# Sequential redesign of a three-helix interface on an MGMT family protein

The target was an MGMT family protein from Lactobacillaceae, possibly one domain of a longer chain. The binder was a helical miniprotein of 69 residues. Every structure and every binding effect described here is a computational prediction, not a measurement.

Target sequence: MEKLYWDTIQLSNQKLYFTVNNNGLNFISDPNQNLSQVYDFYPHAQFEFRKQPAVTNRYVETFENYILGDQKQLRLPIDIAAAGNSALRKVWRVIYQIPYGSIETVQSVAAQAGVKKETVERALRESPLTMIIPVHRVFCPENLGQDLRGGVAMRTQLIEMEAMNGLDDIE

Starting binder sequence: MSKELKRMLDELYRIVDEVPEKEIQKEVIELIESASPEDRETLILAALIALRLKGGPKIVRNIIRKFRQ

In the starting model, the binder covered a largely hydrophobic patch on the target. Helical target residues Val152, Thr156, Ile159, Glu160 and Met164 formed one side, and loop residues Gly101, Ile103, Thr105, Phe139, Leu144 and Leu167 formed the other. Binder helices 3 and 4 supplied most of the contacts, and Leu9 on helix 1 reached Leu144. Each round below introduced one or more mutations into the best design so far.

## 1. R61V + I64F

Variant R61V + I64F behaved, by prediction, as a severely compromised binder, and the starting design was retained. On helix 4 of the binder, Arg61 had contacted target residues Met164 and Leu167 and hydrogen-bonded to the backbone of Leu167, while Ile64 lay against Glu160 and Met164. The variant could not be placed reliably. Valine is shorter and cannot form the side-chain hydrogen bond, which may have contributed, but the two mutations were not separated.

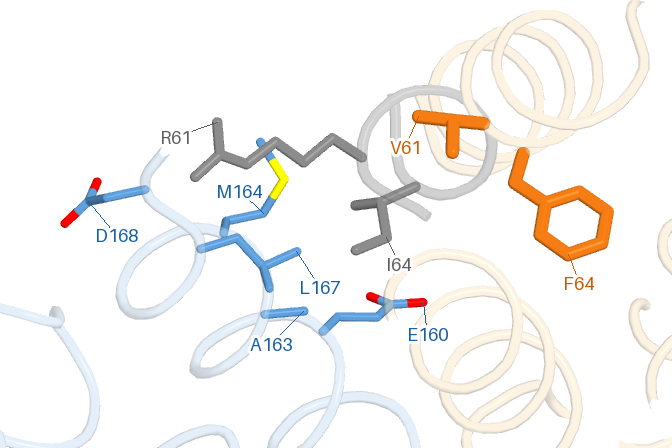
Close-up of R61V + I64F laid onto the earlier pose, with target residues Glu160, Met164 and Leu167 among those in blue, the old side chains in gray and the new in orange. Here and below, any dashes link polar atoms that lie close in one sampled model; the discussion ignores those that don't recur across predictions.

## 2. L53Q + R68H

L53Q + R68H was annotated as probably a much worse binder in the model, so the starting design stood. Leu53, on binder helix 3, had sat against Ile103, Thr105 and Phe139 of the target; Arg68, on helix 4, had formed a salt bridge with Glu160. No dependable interface was predicted for the variant. Polar glutamine probably suited the hydrophobic contacts less well than leucine, although the histidine may also have mattered.

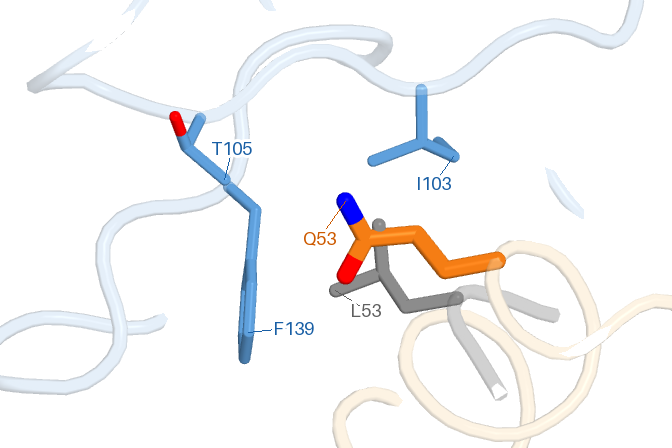
Close-up of L53Q with target residues Ile103, Thr105 and Phe139.

## 3. R68Y

R68Y in the binder: likely a far poorer binder than the best design so far, according to the prediction, and it was not carried forward. This round changed Arg68 alone. The arginine had paired its positive charge with the negative charge of target Glu160. Tyrosine is uncharged at this position and could not replace that salt bridge, a plausible reason for the loss of a reliable pose.

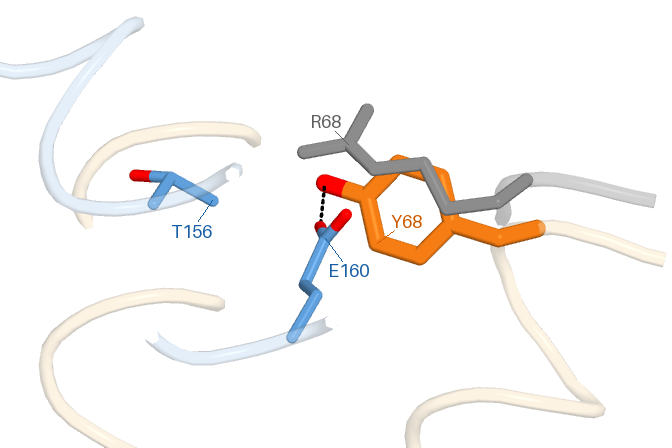
Close-up of R68Y with target residues Thr156 and Glu160.

## 4. M1D + L53N + I64E

For the M1D + L53N + I64E variant, predicted affinity for the target fell sharply relative to the best design so far, which remained the start. Met1 had made only marginal contact with target Glu142. Leu53 had filled the contact with Ile103, Thr105 and Phe139, and Ile64 had met Glu160 and Met164. The new interface was not resolved. Placing negative charges near Glu142 and Glu160 was probably unfavorable, but the round could not apportion the loss.

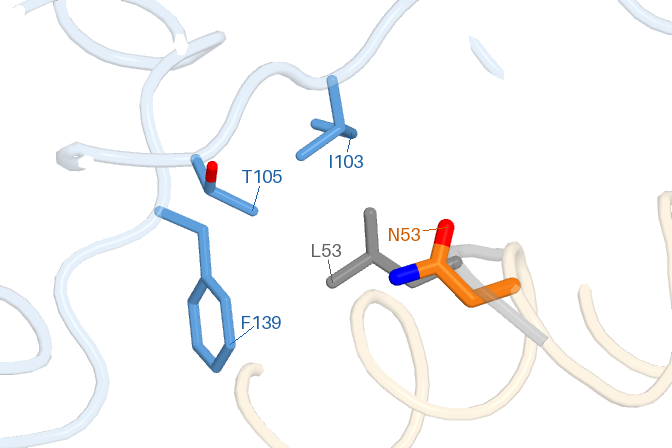
Close-up of L53N laid onto the earlier pose, with target residues Ile103, Thr105 and Phe139.

## 5. T42E + L53G

In silico, the T42E + L53G variant's affinity declined steeply relative to the best design so far, and the start was kept. Thr42 on binder helix 3 had touched target Leu144, and Leu53 had contacted Ile103, Thr105 and Phe139. Neither replacement gained a trustworthy placement. Glycine has no side chain with which to fill the leucine's contacts, a likely contributor, though glutamate at position 42 cannot be excluded as another.

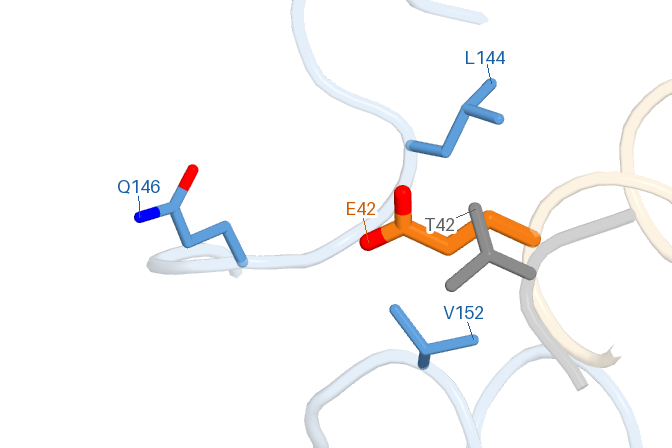
Close-up of T42E with target residues Leu144, Gln146 and Val152.

## 6. E41H + I49W + R52Q

Variant E41H + I49W + R52Q behaved as a compromised binder in the prediction, and the best design so far was unchanged. Trp49 extended the former isoleucine contacts with Phe139 and Ile159 to Ile103, Val138 and Leu144, and hydrogen-bonded to the backbone of His136. Elsewhere, His41 kept only faint contact with Val152 and Thr156, and Gln52 lost both Leu167 and the hydrogen bond to the backbone of Gly101. Binder Arg61 also lost its hydrogen bond to the backbone of Leu167. These losses may have outweighed the gains at position 49.

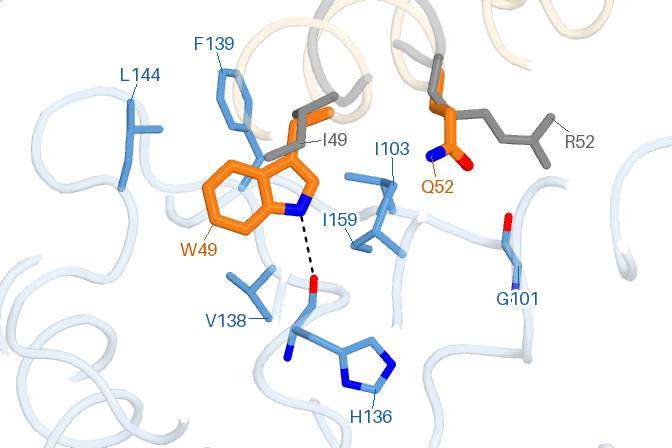
Close-up of I49W + R52Q with target residues including Gly101, Ile103, His136 and Phe139.

## 7. P57L

P57L was annotated as probably a much worse binder, again by computation, and was set aside. Pro57, on binder helix 4, had contacted target Leu167. Leucine is also hydrophobic, so the lost contact could not be explained by polarity. With no reliable pose for the variant, the contacts left the outcome unexplained.

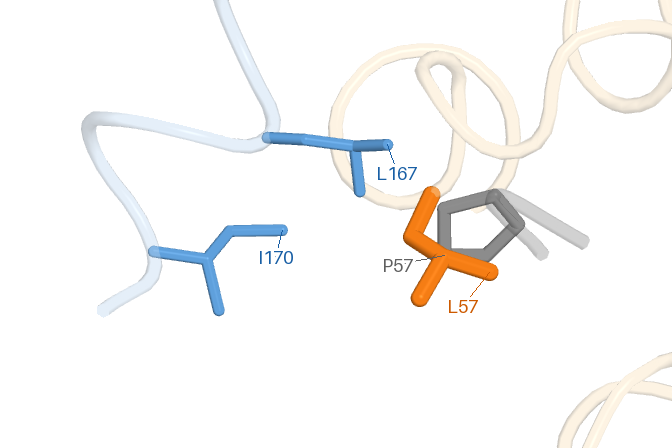
Close-up of P57L with target residues Leu167 and Ile170.

## 8. L45K

L45K in the binder: likely a far poorer binder than the best design so far, in the model's estimate, leaving the start in place. Leu45 occupied a central part of binder helix 3, against Leu144, Val152 and Thr156 of the target. The lysine variant had no dependable placement. A positive charge among these mostly hydrophobic contacts was probably unfavorable, and here no second mutation complicated the comparison.

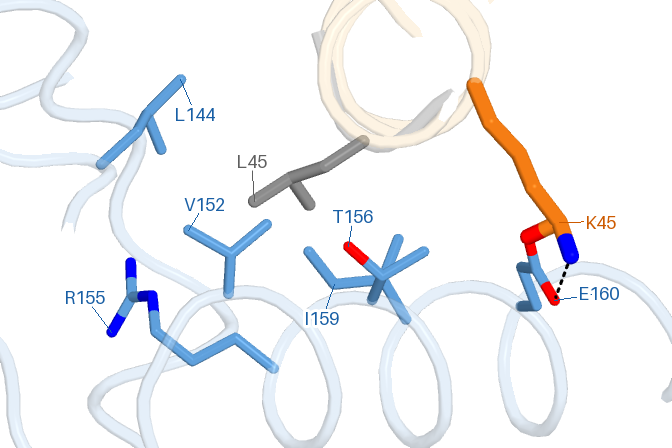
Close-up of L45K with target residues including Leu144, Val152, Thr156 and Glu160.

## 9. E41D + R52K

For the E41D + R52K variant, predicted affinity for the target fell sharply relative to the best design so far, and the start was retained. Glu41 had contacted Val152 and Thr156, with a hydrogen bond to Thr156, despite lying near the like-charged Glu160. Arg52 had reached Ile103 and Leu167 and hydrogen-bonded to the backbone of Gly101. Both replacements preserved charge but altered side-chain size, which may have disturbed these contacts. The model gave no reliable pose with which to test that inference.

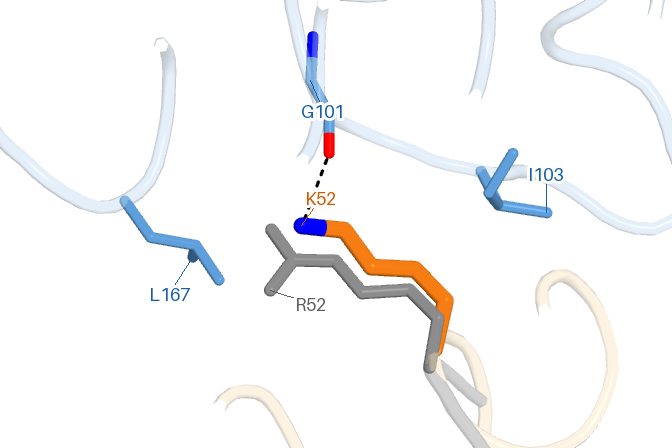
Close-up of R52K with target residues Gly101, Ile103 and Leu167.

## 10. E41R + L53E

In silico, the E41R + L53E variant's affinity declined steeply relative to the best design so far, which stayed the same. Arg41 reversed the charge beside target Glu160, while Glu53 replaced the leucine facing Ile103, Thr105 and Phe139. The interface could not be assigned with confidence. A charged group in that second, hydrophobic setting was a probable liability, but the contribution of Arg41 remained unknown.

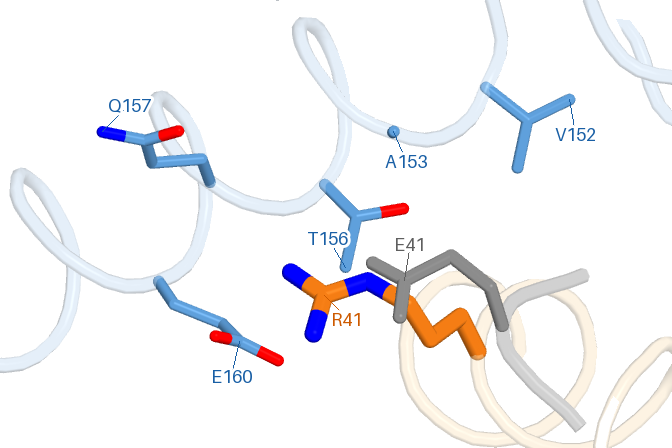
Close-up of E41R with target residues including Val152, Thr156 and Glu160.

## 11. L48Y + R61K

Variant L48Y + R61K behaved, by prediction, as a severely compromised binder, and the start was kept. Leu48 on binder helix 3 had contacted Ile159 and Glu160; Arg61 had contacted Met164 and Leu167 and hydrogen-bonded to the backbone of Leu167. Lysine retained the positive charge of arginine, so charge alone did not explain the result. Without a reliable pose or the single mutations, neither tyrosine nor lysine could be held responsible.

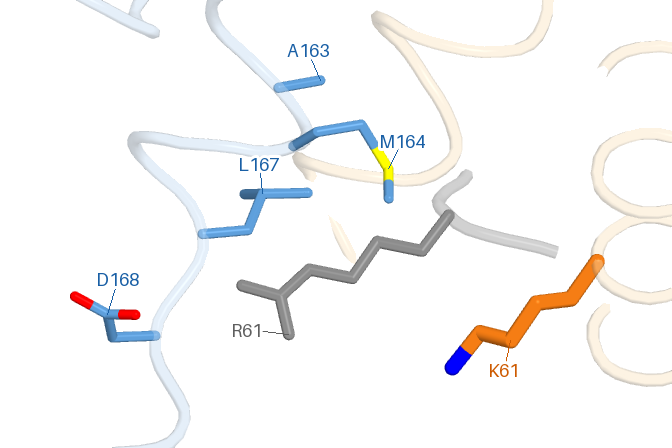
Close-up of R61K laid onto the earlier pose, with target residues Ala163, Met164, Leu167 and Asp168.

## 12. E41D

E41D was annotated as probably a worse binder in the model, so the start remained the best design so far. This round isolated one of the mutations from round 9. Asp41 retained only slight contact with Val152 and lost the contact and hydrogen bond with Thr156. Its shorter side chain probably accounted for this local loss. Arg61 also lost its contact with Leu167 and the hydrogen bond to that residue's backbone.

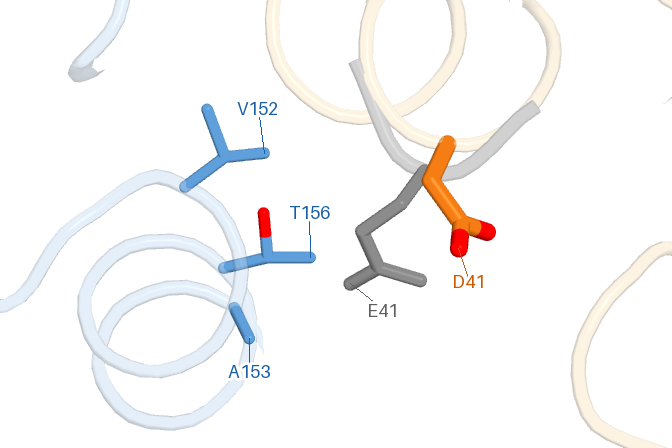
Close-up of E41D with target residues Val152, Ala153 and Thr156.

## 13. P57K + K58R

P57K + K58R in the binder: likely a better binder than the best design so far, according to the prediction, and both mutations were carried forward. Lys57 gave up proline's contact with Leu167 and came only marginally near Asp168, whose negative charge may have favored the lysine. Position 58 had no steady target contact before or after. Ile49 gained Ile103, whereas Glu41 lost Thr156 and Arg61 its hydrogen bond to the backbone of Leu167. The pair could not be divided into separate effects.

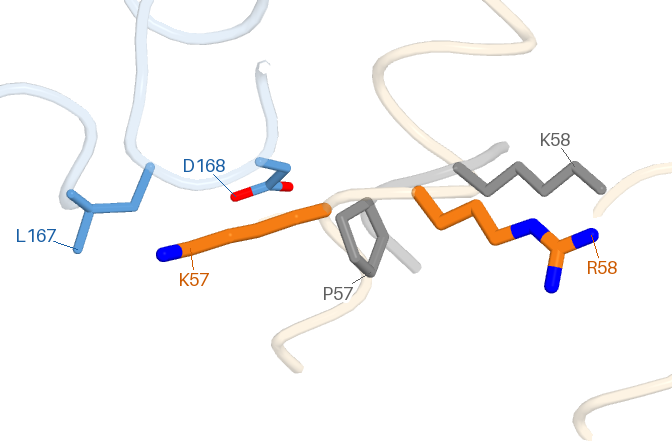
Close-up of P57K + K58R with target residues Leu167 and Asp168.

## 14. R52I

For the R52I variant, predicted affinity for the target rose relative to the best design so far, and the mutation was carried forward. Arg52 had contacted Ile103 and hydrogen-bonded to the backbone of Gly101. Ile52 lost that hydrogen bond but kept Ile103. A hydrophobic side chain probably matched this isoleucine better than a charged one, enough to offset the lost polar contact.

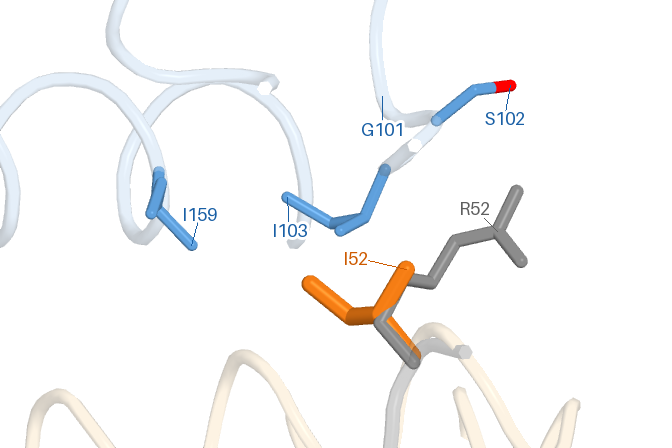
Close-up of R52I with target residues Gly101, Ser102, Ile103 and Ile159.

## 15. Y13E + L48T + R58P

In silico, the Y13E + L48T + R58P variant's affinity declined relative to the best design so far, and the round 14 design was retained. Glu13 lost the tyrosine's contact with Phe139, and Thr48 kept only a trace of leucine's contact with Ile159. Position 58 again lacked steady target contact. Lys57 and Arg61 gained hydrogen bonds to the backbones of Gly101 and Met164, but Leu45 lost Val152 and Arg155. Reduced hydrophobic contact was a plausible, though unseparated, cause.

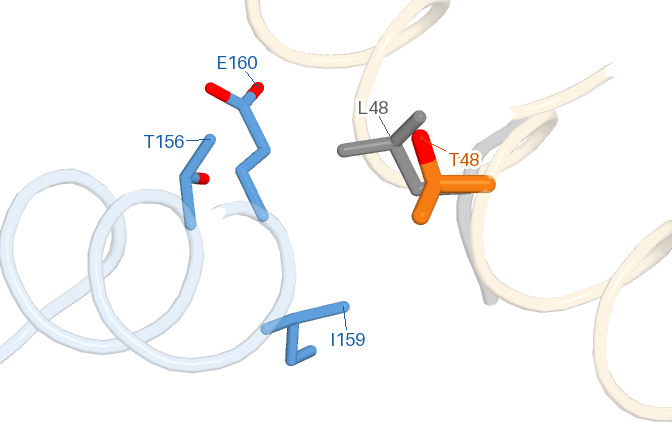
Close-up of L48T with target residues Thr156, Ile159 and Glu160.

## 16. L48Y + I49F + R58G

Variant L48Y + I49F + R58G behaved as a greatly improved binder in the prediction, and all three mutations were carried forward. Tyr48 kept Ile159 and Glu160, added Thr156 and formed a hydrogen bond with Glu160. Phe49 added His136, Val138 and Leu144 to the contacts with Ile103, Phe139 and Ile159. Gly58 made no steady target contact. Lys57 and Arg61 gained hydrogen bonds to the backbones of Gly101 and Ala163, while both lost Leu167. The larger aromatic contacts probably helped, but no single mutation was isolated.

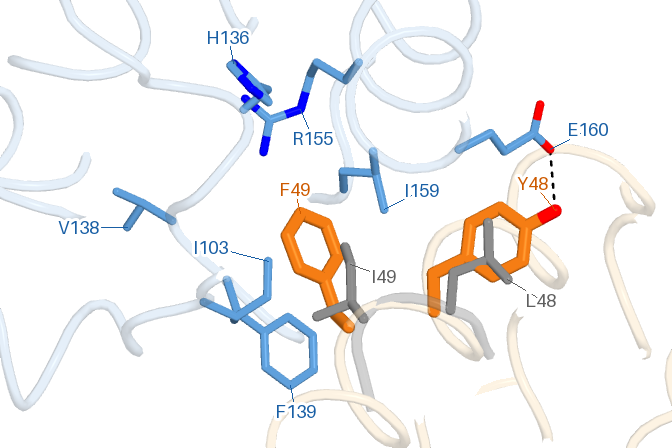
Close-up of I49F + L48Y with target residues including His136, Phe139, Ile159 and Glu160.

## 17. Y48N + A50Y

Y48N + A50Y was annotated as probably a much worse binder by the model, and the round 16 design was kept. Asn48 preserved the hydrogen bond to Glu160 but lost tyrosine's contacts with Thr156 and Ile159. Tyr50 gained firmer contact with Phe139, where Ala50 had made little. Binder Tyr13 lost its hydrogen bond to the backbone of Pro141. The smaller, nonaromatic asparagine probably weakened the local interface, although Tyr50 may also have contributed.

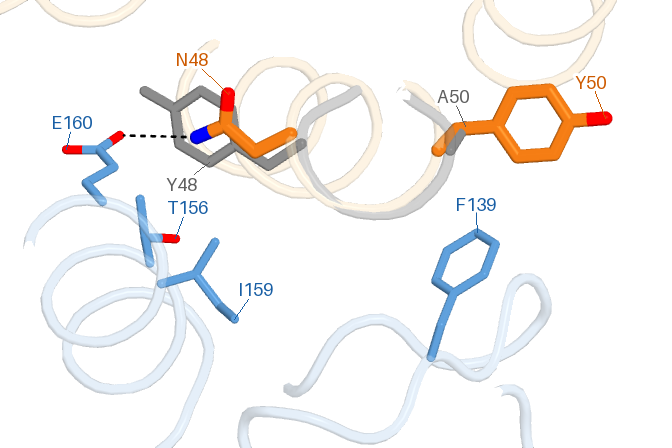
Close-up of Y48N + A50Y with target residues Phe139, Thr156, Ile159 and Glu160.

## 18. R61Q

R61Q in the binder: likely on par with the best design so far, in the computed comparison, and it was not adopted. Gln61 kept the contact with Met164 and the hydrogen bond to the backbone of Ala163. It lost contact with Asp169, including the salt bridge, because glutamine is uncharged. That salt bridge therefore appeared to add little to the predicted affinity in this context.

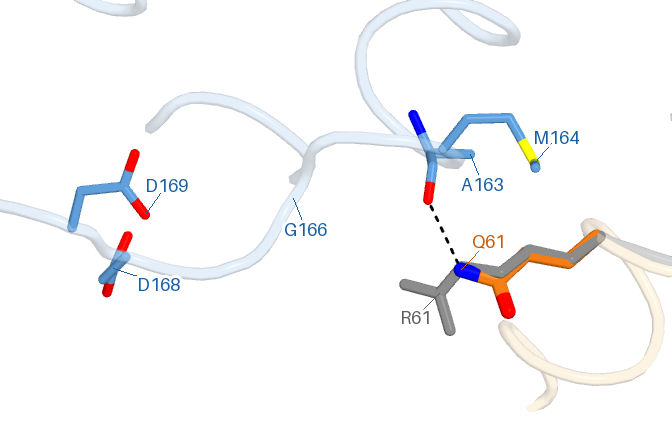
Close-up of R61Q with target residues including Ala163, Met164 and Asp169.

## The overall best design

The design from round 16 finished as the overall best, with a large predicted improvement over the start. It combined L48Y, I49F, R52I and P57K with glycine at position 58.

Final binder sequence: MSKELKRMLDELYRIVDEVPEKEIQKEVIELIESASPEDRETLILAAYFALILKGGKGIVRNIIRKFRQ

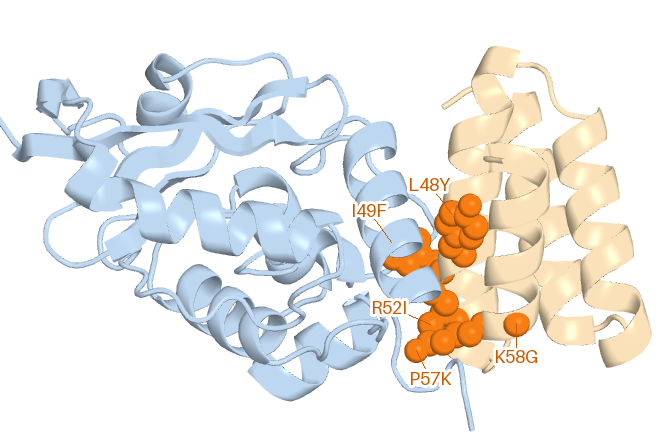
The whole final complex, with the target in pale blue, the binder in pale orange and the side chains that differ from the start as orange spheres.

## What this target wants from a binder

The predictions favored a hydrophobic face on binder helix 3. Leucine at position 45 met Leu144, Val152, Arg155 and Thr156, and the single lysine substitution there was strongly disfavored. Leucine at position 53 met Ile103, Thr105 and Phe139; the polar, charged and glycine replacements all fared badly, but always alongside other mutations. Isoleucine at position 52 suited Ile103 and was supported by a single-mutation round.

Aromatic side chains at positions 48 and 49 were part of the largest predicted gain. Tyrosine at 48 combined broad contact with a hydrogen bond to Glu160, and phenylalanine at 49 reached across the hydrophobic loop residues. This preference remained dependent on context: L48Y failed beside R61K, and I49W failed beside two other mutations.

On helix 4, the predictions favored arginine at position 68 to pair with Glu160. Position 61 was best filled by a side chain able to hydrogen-bond to the target backbone; glutamine nearly matched arginine there, while the valine and lysine variants were confounded by second mutations. Lysine at 57 was compatible with the best design, whereas leucine was strongly disfavored. Position 58 made no steady target contact, so its preference remained unresolved.

The main features to avoid were charge within the Leu45 contact, loss of positive charge at position 68 and, more tentatively, polar substitutions at 53. Shortening Glu41 to aspartate was also unfavorable in the starting context, even though Glu41 lay near the like-charged Glu160.